The target is a protein adenylyltransferase, possibly just one domain of it: MKTLHEILKILEIHKQELKERFGVLKIGVFGSIARGEETGKSDIDIYVEIDLEKMSFSKYLELIDYLENLLGRKVDLLTRDSVETIRIPYIKEEIKGSIVYV

The starting minibinder: DEDVINFFLSQLKDILIDKKLRDNFDAIEEAFKKVIDKVSEYNKKRGVEMDKKEFLLQLFHIYVKFKRAGFSEEALKEILDDLRDILYYFMGLN

In silico complex, binder last:
Amino acid sequence: MKTLHEILKILEIHKQELKERFGVLKIGVFGSIARGEETGKSDIDIYVEIDLEKMSFSKYLELIDYLENLLGRKVDLLTRDSVETIRIPYIKEEIKGSIVYV
Amino acid sequence: DEDVINFFLSQLKDILIDKKLRDNFDAIEEAFKKVIDKVSEYNKKRGVEMDKKEFLLQLFHIYVKFKRAGFSEEALKEILDDLRDILYYFMGLN
């Protein structure tokens, strides 16, 4: 099972490919892994900011697959405006405050 | 404005449940873009600016979430609640 530090290190190593291939401008981890409450079976919550000029549905699916292969677990991908659509303010602010950026 | 929200929600729902589209990601994307264009035109009449590409990305996320839930009718209720929140956000009503 990978720890938060190990996940962040893997993402940092591949950050240039994430940018060049998928337009990823910022990437971070949040949720249970970032809070130290990880059980080893849950999805990894990944936050991204993406240059949308390069994005298509096929590329979106490729990005998820890429991250899942790197991390060995399923990934739930959250974007900047995904956070802003959350109507309950304390949940939105909890997510924003928990993101550990690479 | 609830009638307009329900109109757009119904169109997005039809894309999500359309079994003919489920293996054709390009067609799904184009169907989503058509609904987004309609929302954008409605917003322009109200002076509301909207990021079409961010909206599309939210719809990709919703589709993947629904697919991972096996396209079940049980999951559809939660998916439609999420879509309503997305519509409220992009229409400037939240």
């Amino acid at each position: 099972m990978k720890t938060l530090h190990e996940i962040l290190k893997i993402l940092e190593i591949h950050k240039q490919e994430l940018k060049e291939r998928f337009g990823v401008l910022k990437i971070g981890v949040f949720g249970s892994i970032a809070r130290g409450e990880e059980t080893g079976k849950s999805d990894i919550d990944i936050y991204v900011e993406i240059d949308l000029e390069k994005m298509s549905f096929s590329k979106y699916l490729e990005l998820i697959d890429y991250l899942e292969n790197l991390l060995g677990r399923k990934v739930d991908l959250l974007t900047r405006d995904s956070v802003e659509t959350i109507r309950i303010p304390y949940i939105k602010e909890e997510i924003k405050g928990s993101i550990v950026y690479v | 404005d609830e009638d307009v929200i329900n109109f757009f929600l119904s169109q997005l729902k039809d894309i999500l449940i359309d079994k003919k589209l489920r293996d054709n990601f390009d067609a799904i994307e184009e169907a989503f873009k058509k609904v987004i264009d309609k929302v954008s035109e409605y917003n322009k009449k109200r002076g509301v600016e909207m990021d079409k590409k961010e909206f599309l990305l939210q719809l990709f996320h919703i589709y993947v979430k629904f697919k991972r839930a096996g396209f079940s009718e049980e999951a559809l209720k939660e998916i439609l609640d999420d879509l309503r929140d997305i519509l409220y956000y992009f229409m400037g009503l939240n």

All structures here are computed rather than measured, and every verdict on binding is a prediction from scoring a modelled interface.

What happens when the binder's Lys53 is changed to Gly and its Phe90 to Lys?

Prediction: The variant comes out far ahead and becomes the current lead. Phe90 only grazes target Asp81, whereas Lys90 forms a salt bridge with it. Gly53 gives up a salt bridge to target Glu53 and most contact with target Leu52, while binder Gln58 gains a hydrogen bond to target Thr85. The new polar contacts plausibly help, but neither edit is tested alone.

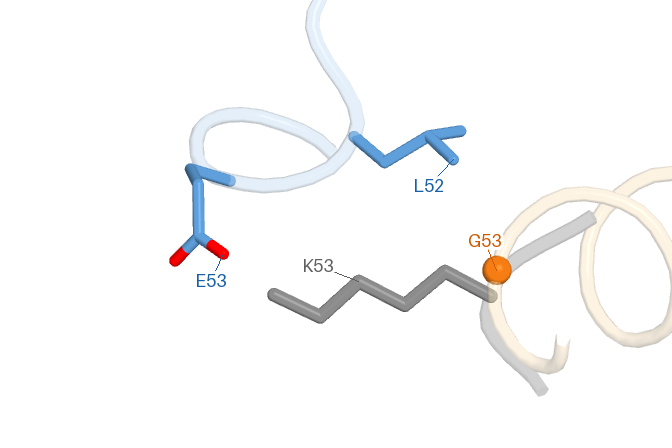
Lys53 to Gly, with the old side chain in gray, the new residue in orange, and target Leu52 and Glu53 in blue. Here and below, any dashes link polar atoms that lie close in one sampled model; the text goes by what most predictions agree on, which may be fewer bonds.

How does the binder fare with Asp1 to His, Gln58 to Asn and Tyr89 to Phe?

Prediction: It is inferior to the current lead by the score. The shorter Asn58 hydrogen-bonds to target Ser82 in place of Thr85 and the Asp81 backbone. Phe89 stays against target Glu84 and Thr85 but leaves Asp81, so reach may matter at both positions. Binder residue 1 makes no lasting contact.

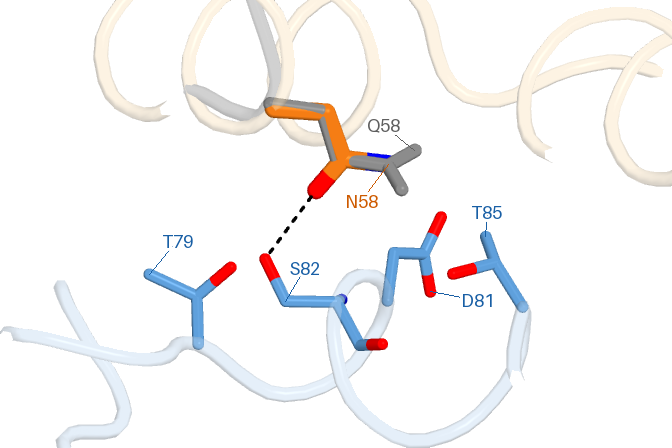
Gln58 to Asn beside target Asp81, Ser82 and Thr85.

What about Glu29 to Gln with Phe60 to His?

Prediction: The pair is expected to reduce affinity. Both binder positions keep touching target Phe57 but lose Ser56. Histidine, smaller and more polar than phenylalanine, is probably a poorer match for the target's aromatic Phe57 and Tyr60.

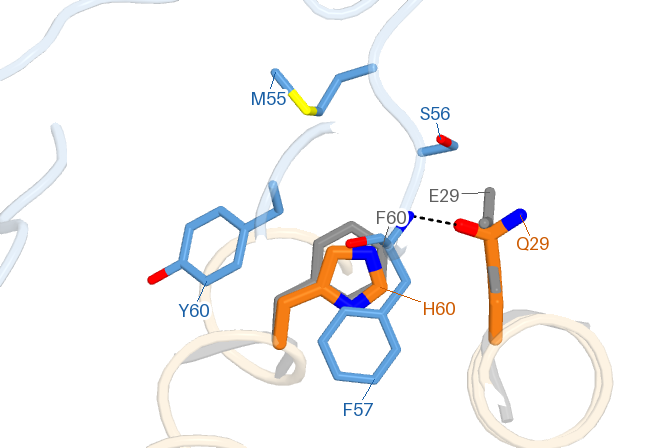
Phe60 to His and Glu29 to Gln near target Ser56, Phe57 and Tyr60.

Where do Glu29 to Leu, Gln58 to Lys and Lys90 to Asn take the design?

Prediction: It comes out far behind. The model cannot place this binder reliably, so there are no new contacts to interpret. The replaced residues supply hydrogen bonds to the target's Thr85 and its Phe57 and Asp81 backbones, plus the salt bridge to Asp81.

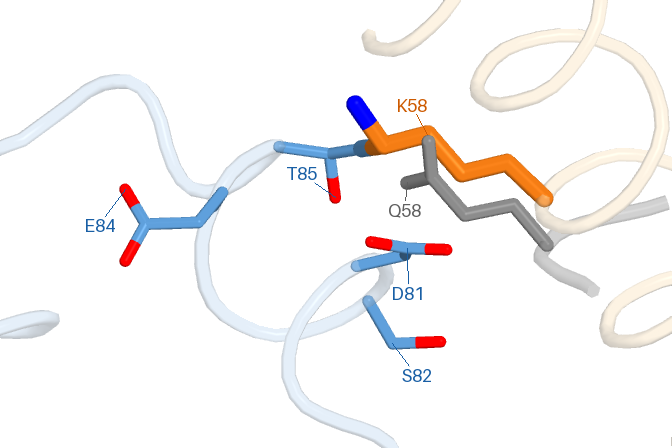
Gln58 to Lys with target Asp81, Ser82 and Thr85.

What follows from Gly53 to Leu, Arg68 to Met and Asp85 to Asn?

Prediction: Binding is far less likely, by the model. Arg68 forms a salt bridge with target Glu68 and a hydrogen bond to the target's Val75 backbone, and the uncharged Met68 holds neither. Leu53 rests on target Leu52 and Asn85 still meets target Arg87, making the lost arginine the likeliest cause.

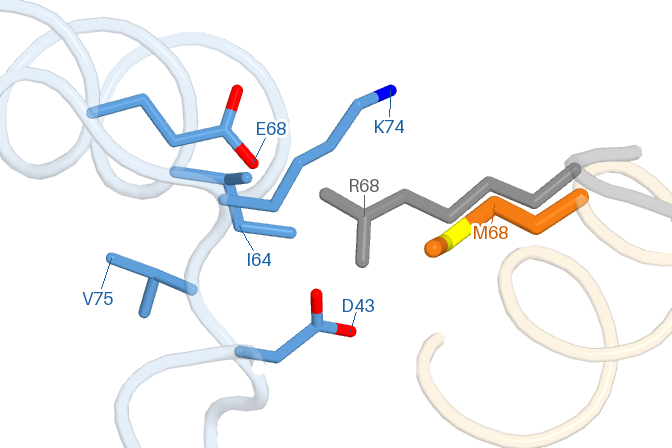
Arg68 to Met facing target Glu68 and Val75.

How do Phe25 to Gln, Glu54 to Ile and Tyr88 to Arg compare?

Prediction: This set is far inferior by the score. Ile54 cannot make the glutamate's hydrogen bonds to target Thr79 and the Asp81 backbone, and Arg88 brings a positive charge close to target Arg87. Gln25 puts a polar group against the target's hydrophobic Phe57 and Leu61. Any of these could contribute.

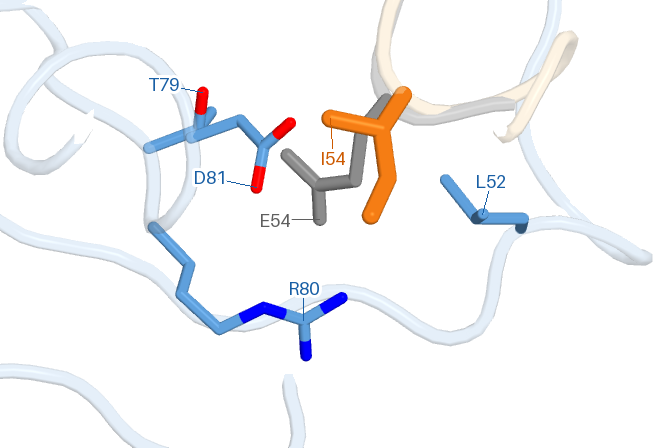
Glu54 to Ile beside target Thr79, Arg80 and Asp81.

What if the edits are Phe25 to Ile, Glu54 to Asn and Tyr63 to Asp?

Prediction: The variant falls far behind, with no dependable bound arrangement. Removing two aromatic neighbours of target Phe57, and replacing one with a charge, may be responsible, but no contacts are available to confirm it.

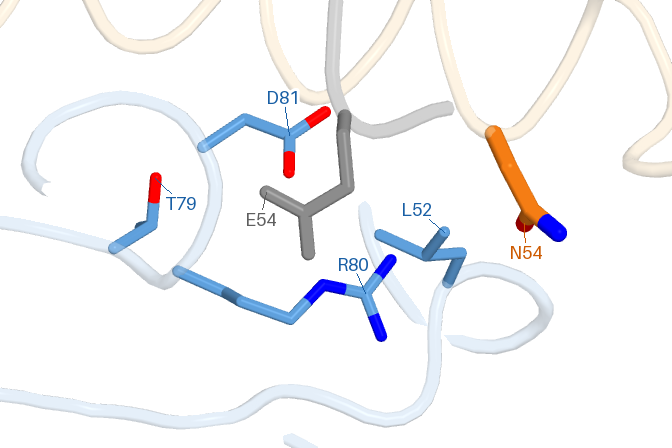
Glu54 to Asn, overlaid on the earlier design's pose, near target Thr79, Arg80 and Asp81.

What comes of Asp3 to Glu, Phe25 to Pro and Lys90 to Gln?

Prediction: These edits are expected to enhance affinity, and all three join the current lead. Proline's compact ring keeps the contacts with target Phe57 and Leu61, and binder Val64 now also meets that phenylalanine. Gln90 swaps the salt bridge to target Asp81 for a hydrogen bond, while Glu3 has no stable partner on the target. A closer hydrophobic fit is possible, though no single edit can take the credit.

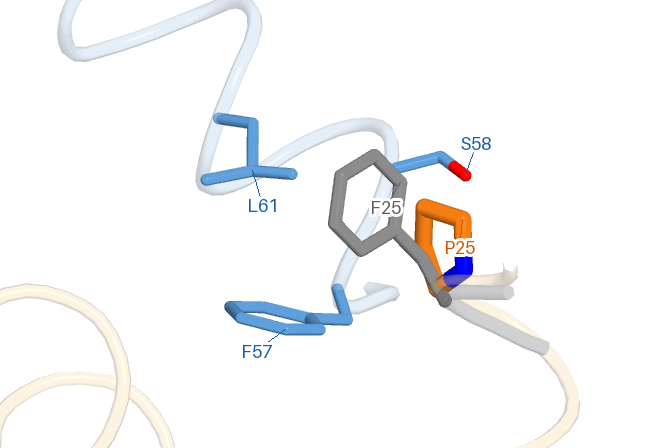
Phe25 to Pro against target Phe57 and Leu61.

How does the current lead respond to Pro25 to Leu, Glu54 to Arg and Ile86 to Gln?

Prediction: It becomes much less likely to bind, by the model. Arg54 gains a salt bridge to target Asp81 but sits near the target's positive Arg80, and binder Gln58 and His61 switch hydrogen-bond partners. Leu25 adds contact with target Ser58, while Gln86 only brushes the surface. The disturbed polar network may outweigh the gains.

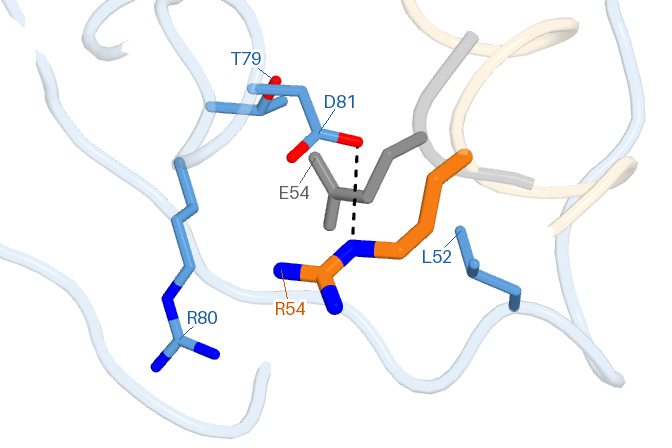
Glu54 to Arg near target Arg80 and Asp81.

What is the effect of Gln58 to Glu, Asp85 to Val and Tyr89 to Arg?

Prediction: Affinity is expected to drop sharply. Glu58 places a negative charge beside target Asp81, and Val85 cannot keep the salt bridge to target Arg87, although binder Asp82 picks one up. Arg89 trades some of the tyrosine's packing for hydrogen bonds. Charge repulsion is a plausible part of the cost.

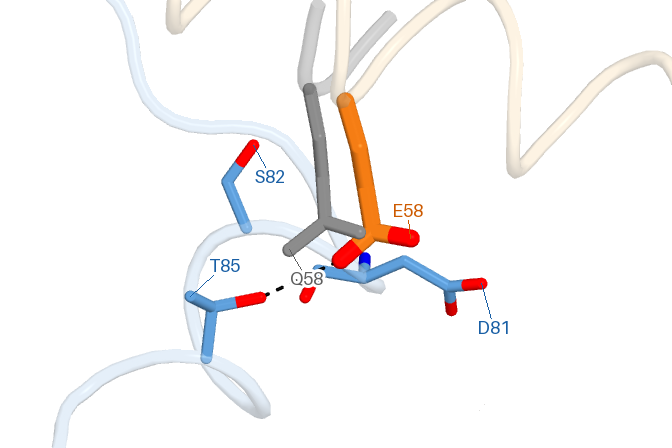
Gln58 to Glu beside target Asp81, Ser82 and Thr85.

How does a trial of Gln58 to Arg and His61 to Asn turn out?

Prediction: It is far inferior by the score. Arg58 engages only target Ser82, abandoning Asp81 and Thr85. Asn61 bonds to the target's Leu77 backbone instead of Asp76. This trial alone cannot separate the two effects.

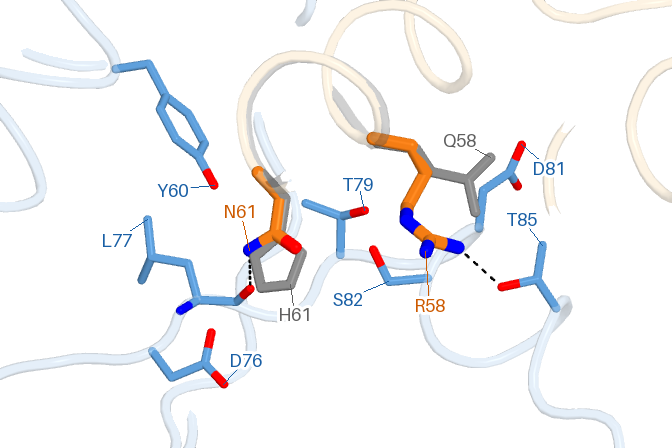
Gln58 to Arg and His61 to Asn with target Asp76, Leu77, Asp81 and Ser82.

What does the model make of Pro25 to Trp, Ile28 to Asn and Phe60 to Ser?

Prediction: The variant comes out far behind the current lead. All three binder positions still touch target Phe57, and Trp25 also keeps target Leu61, but Ser60 no longer reaches target Ser56. The likely problem is the nature of the contact: small polar side chains at 28 and 60 replace hydrophobic ones around an aromatic ring. A new hydrogen bond from binder Tyr89 to target Asp81 does not make up the difference.

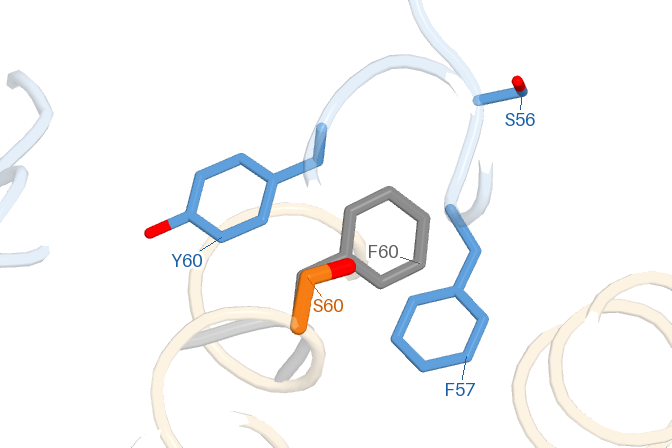
Phe60 to Ser beside target Ser56, Phe57 and Tyr60.

And His61 to Asn together with Lys13 to Tyr and Asp23 to Asn?

Prediction: The result is about level by the score, so the current lead stays. Binder residues 13 and 23 have no persistent target contacts. Asn61 leaves target Asp76 to hydrogen-bond with target Tyr60 and the Leu77 backbone, while binder Arg68 takes up the aspartate in a salt bridge. Since Asn61 is tolerated here, Arg58 probably accounts for the large loss when those two edits are paired.

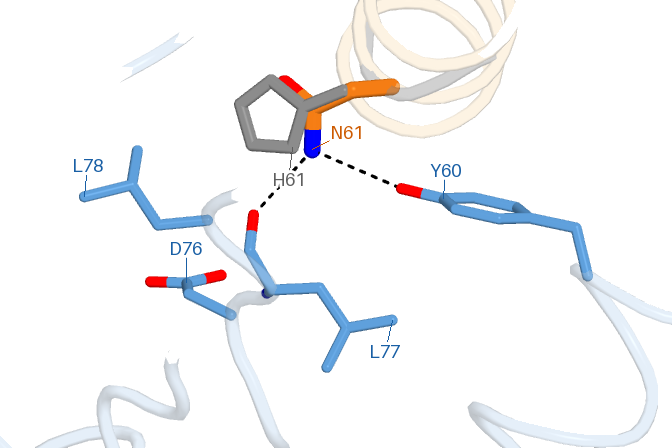
His61 to Asn among target Tyr60, Asp76 and Leu77.

Where does the design stand after Glu29 to Val, Gly53 to Leu and Phe60 to Ala?

Prediction: It is less likely to bind, by the model. Val29 cannot make the glutamate's hydrogen bond to the target's Phe57 backbone, and both it and Ala60 lose target Ser56. Binder Pro25 also comes away from target Phe57 and Leu61. Binder Phe32 and Leu56 now meet target Phe57, and Leu53 rests on target Leu52, which may soften the loss of the large ring.

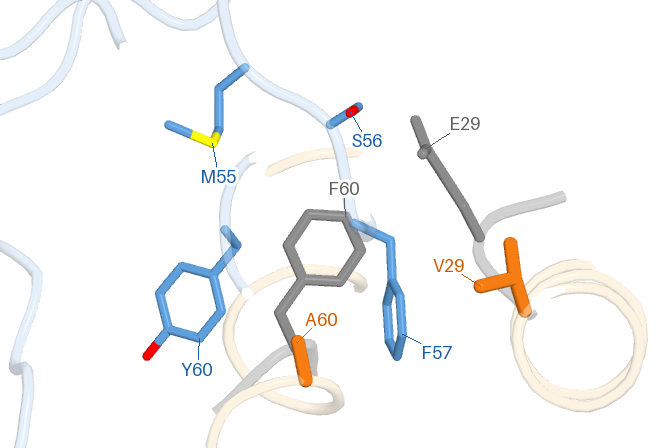
Phe60 to Ala and Glu29 to Val near target Ser56, Phe57 and Tyr60.

What do Glu29 to Asp and Leu57 to Tyr do?

Prediction: Together they are expected to reduce affinity. The shorter Asp29 keeps the hydrogen bond to the target's Phe57 backbone but falls short of target Ser56. Tyr57, in the binder's third helix, gains target Ile50 and Met55 while giving up target Tyr60. The bulkier ring may fit this spot less well than leucine despite its new neighbours, though either edit could carry the cost.

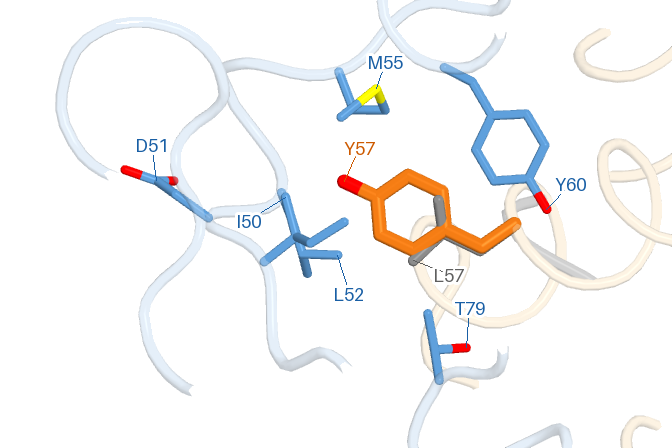
Leu57 to Tyr among target Ile50, Leu52, Met55, Tyr60 and Thr79.

How about Ile28 to Val with His61 to Arg?

Prediction: The variant roughly ties with the current lead, and neither edit is kept. Val28 is still hydrophobic and still lies against target Phe57. Arg61 turns the hydrogen bond with target Asp76 into a salt bridge, bonds to the target's Leu77 backbone and rests on target Leu78. The contacts do not explain why these additions bring no predicted gain.

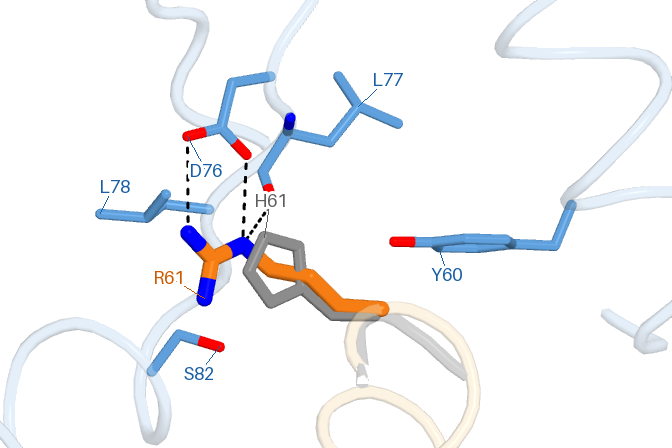
His61 to Arg facing target Asp76, Leu77 and Leu78.

What results from Gly53 to Phe, Leu57 to Thr and Phe60 to Val?

Prediction: This combination is far inferior by the score, and the model finds no trustworthy placement for it. In the current lead, Leu57 and Phe60 sit on successive turns of the third helix and cover the target's Leu52, Phe57 and Tyr60 between them. Shrinking both may leave too little hydrophobic surface, but without new contacts that remains a guess.

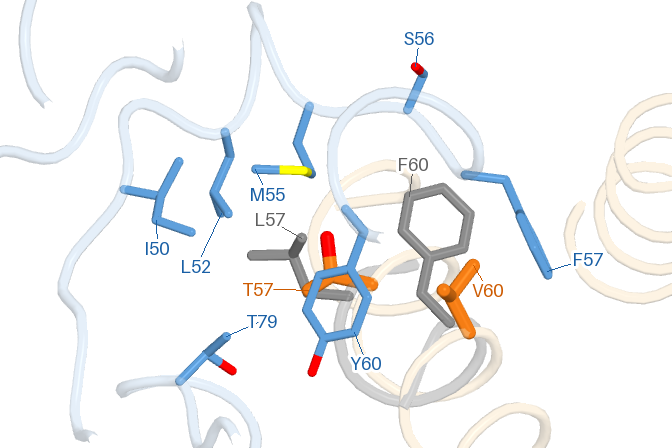
Leu57 to Thr and Phe60 to Val with target Leu52, Phe57 and Tyr60.

The best design overall comes from the eighth trial and is far ahead of the start in the prediction. Its net changes are Asp3 to Glu, Phe25 to Pro, Lys53 to Gly and Phe90 to Gln, and its interface is modelled with confidence.

Its sequence: DEEVINFFLSQLKDILIDKKLRDNPDAIEEAFKKVIDKVSEYNKKRGVEMDKGEFLLQLFHIYVKFKRAGFSEEALKEILDDLRDILYYQMGLN

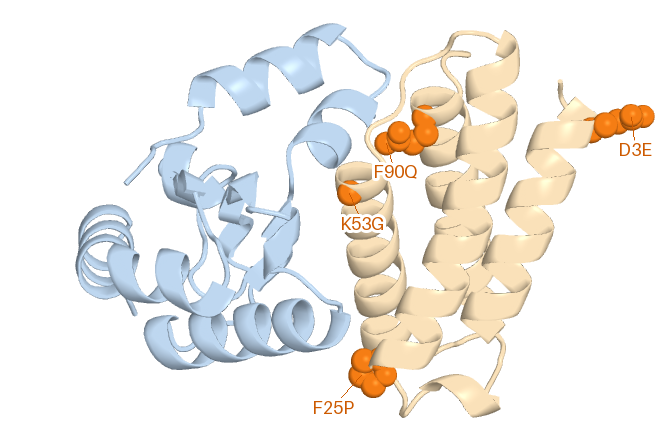
The final complex, with the target in pale blue, the binder in pale orange and the side chains that differ from the start as orange spheres.

So what does this target want from a binder? The predictions favor a hydrophobic cover over its Phe57, Tyr60 and Leu61, supplied by Pro25 and Ile28 in the binder's second helix and Leu57, Phe60, Tyr63 and Val64 in its third. Valine appears acceptable at binder position 28, but every variant with a smaller or more polar residue at 60 falls behind. At the edge of this patch, binder Glu29 both reaches target Ser56 and bonds to the target's Phe57 backbone.

Around target Asp81, the predictions favor polar side chains of the right length: binder Glu54, a neutral Gln58 and a hydrogen-bond donor such as Gln90, with Tyr89 lying alongside. They also favor keeping binder Arg68 opposite target Glu68, and binder Asp85 opposite target Arg87. Binder position 61 is more forgiving, with His, Asn and Arg scoring about alike.

The changes to avoid, by the model, are a charge at binder position 58, a positive residue next to target Arg80 or Arg87, the loss of binder Arg68, and polar replacements in the hydrophobic patch. Because every trial combines edits, these preferences are inferences from the pattern across variants.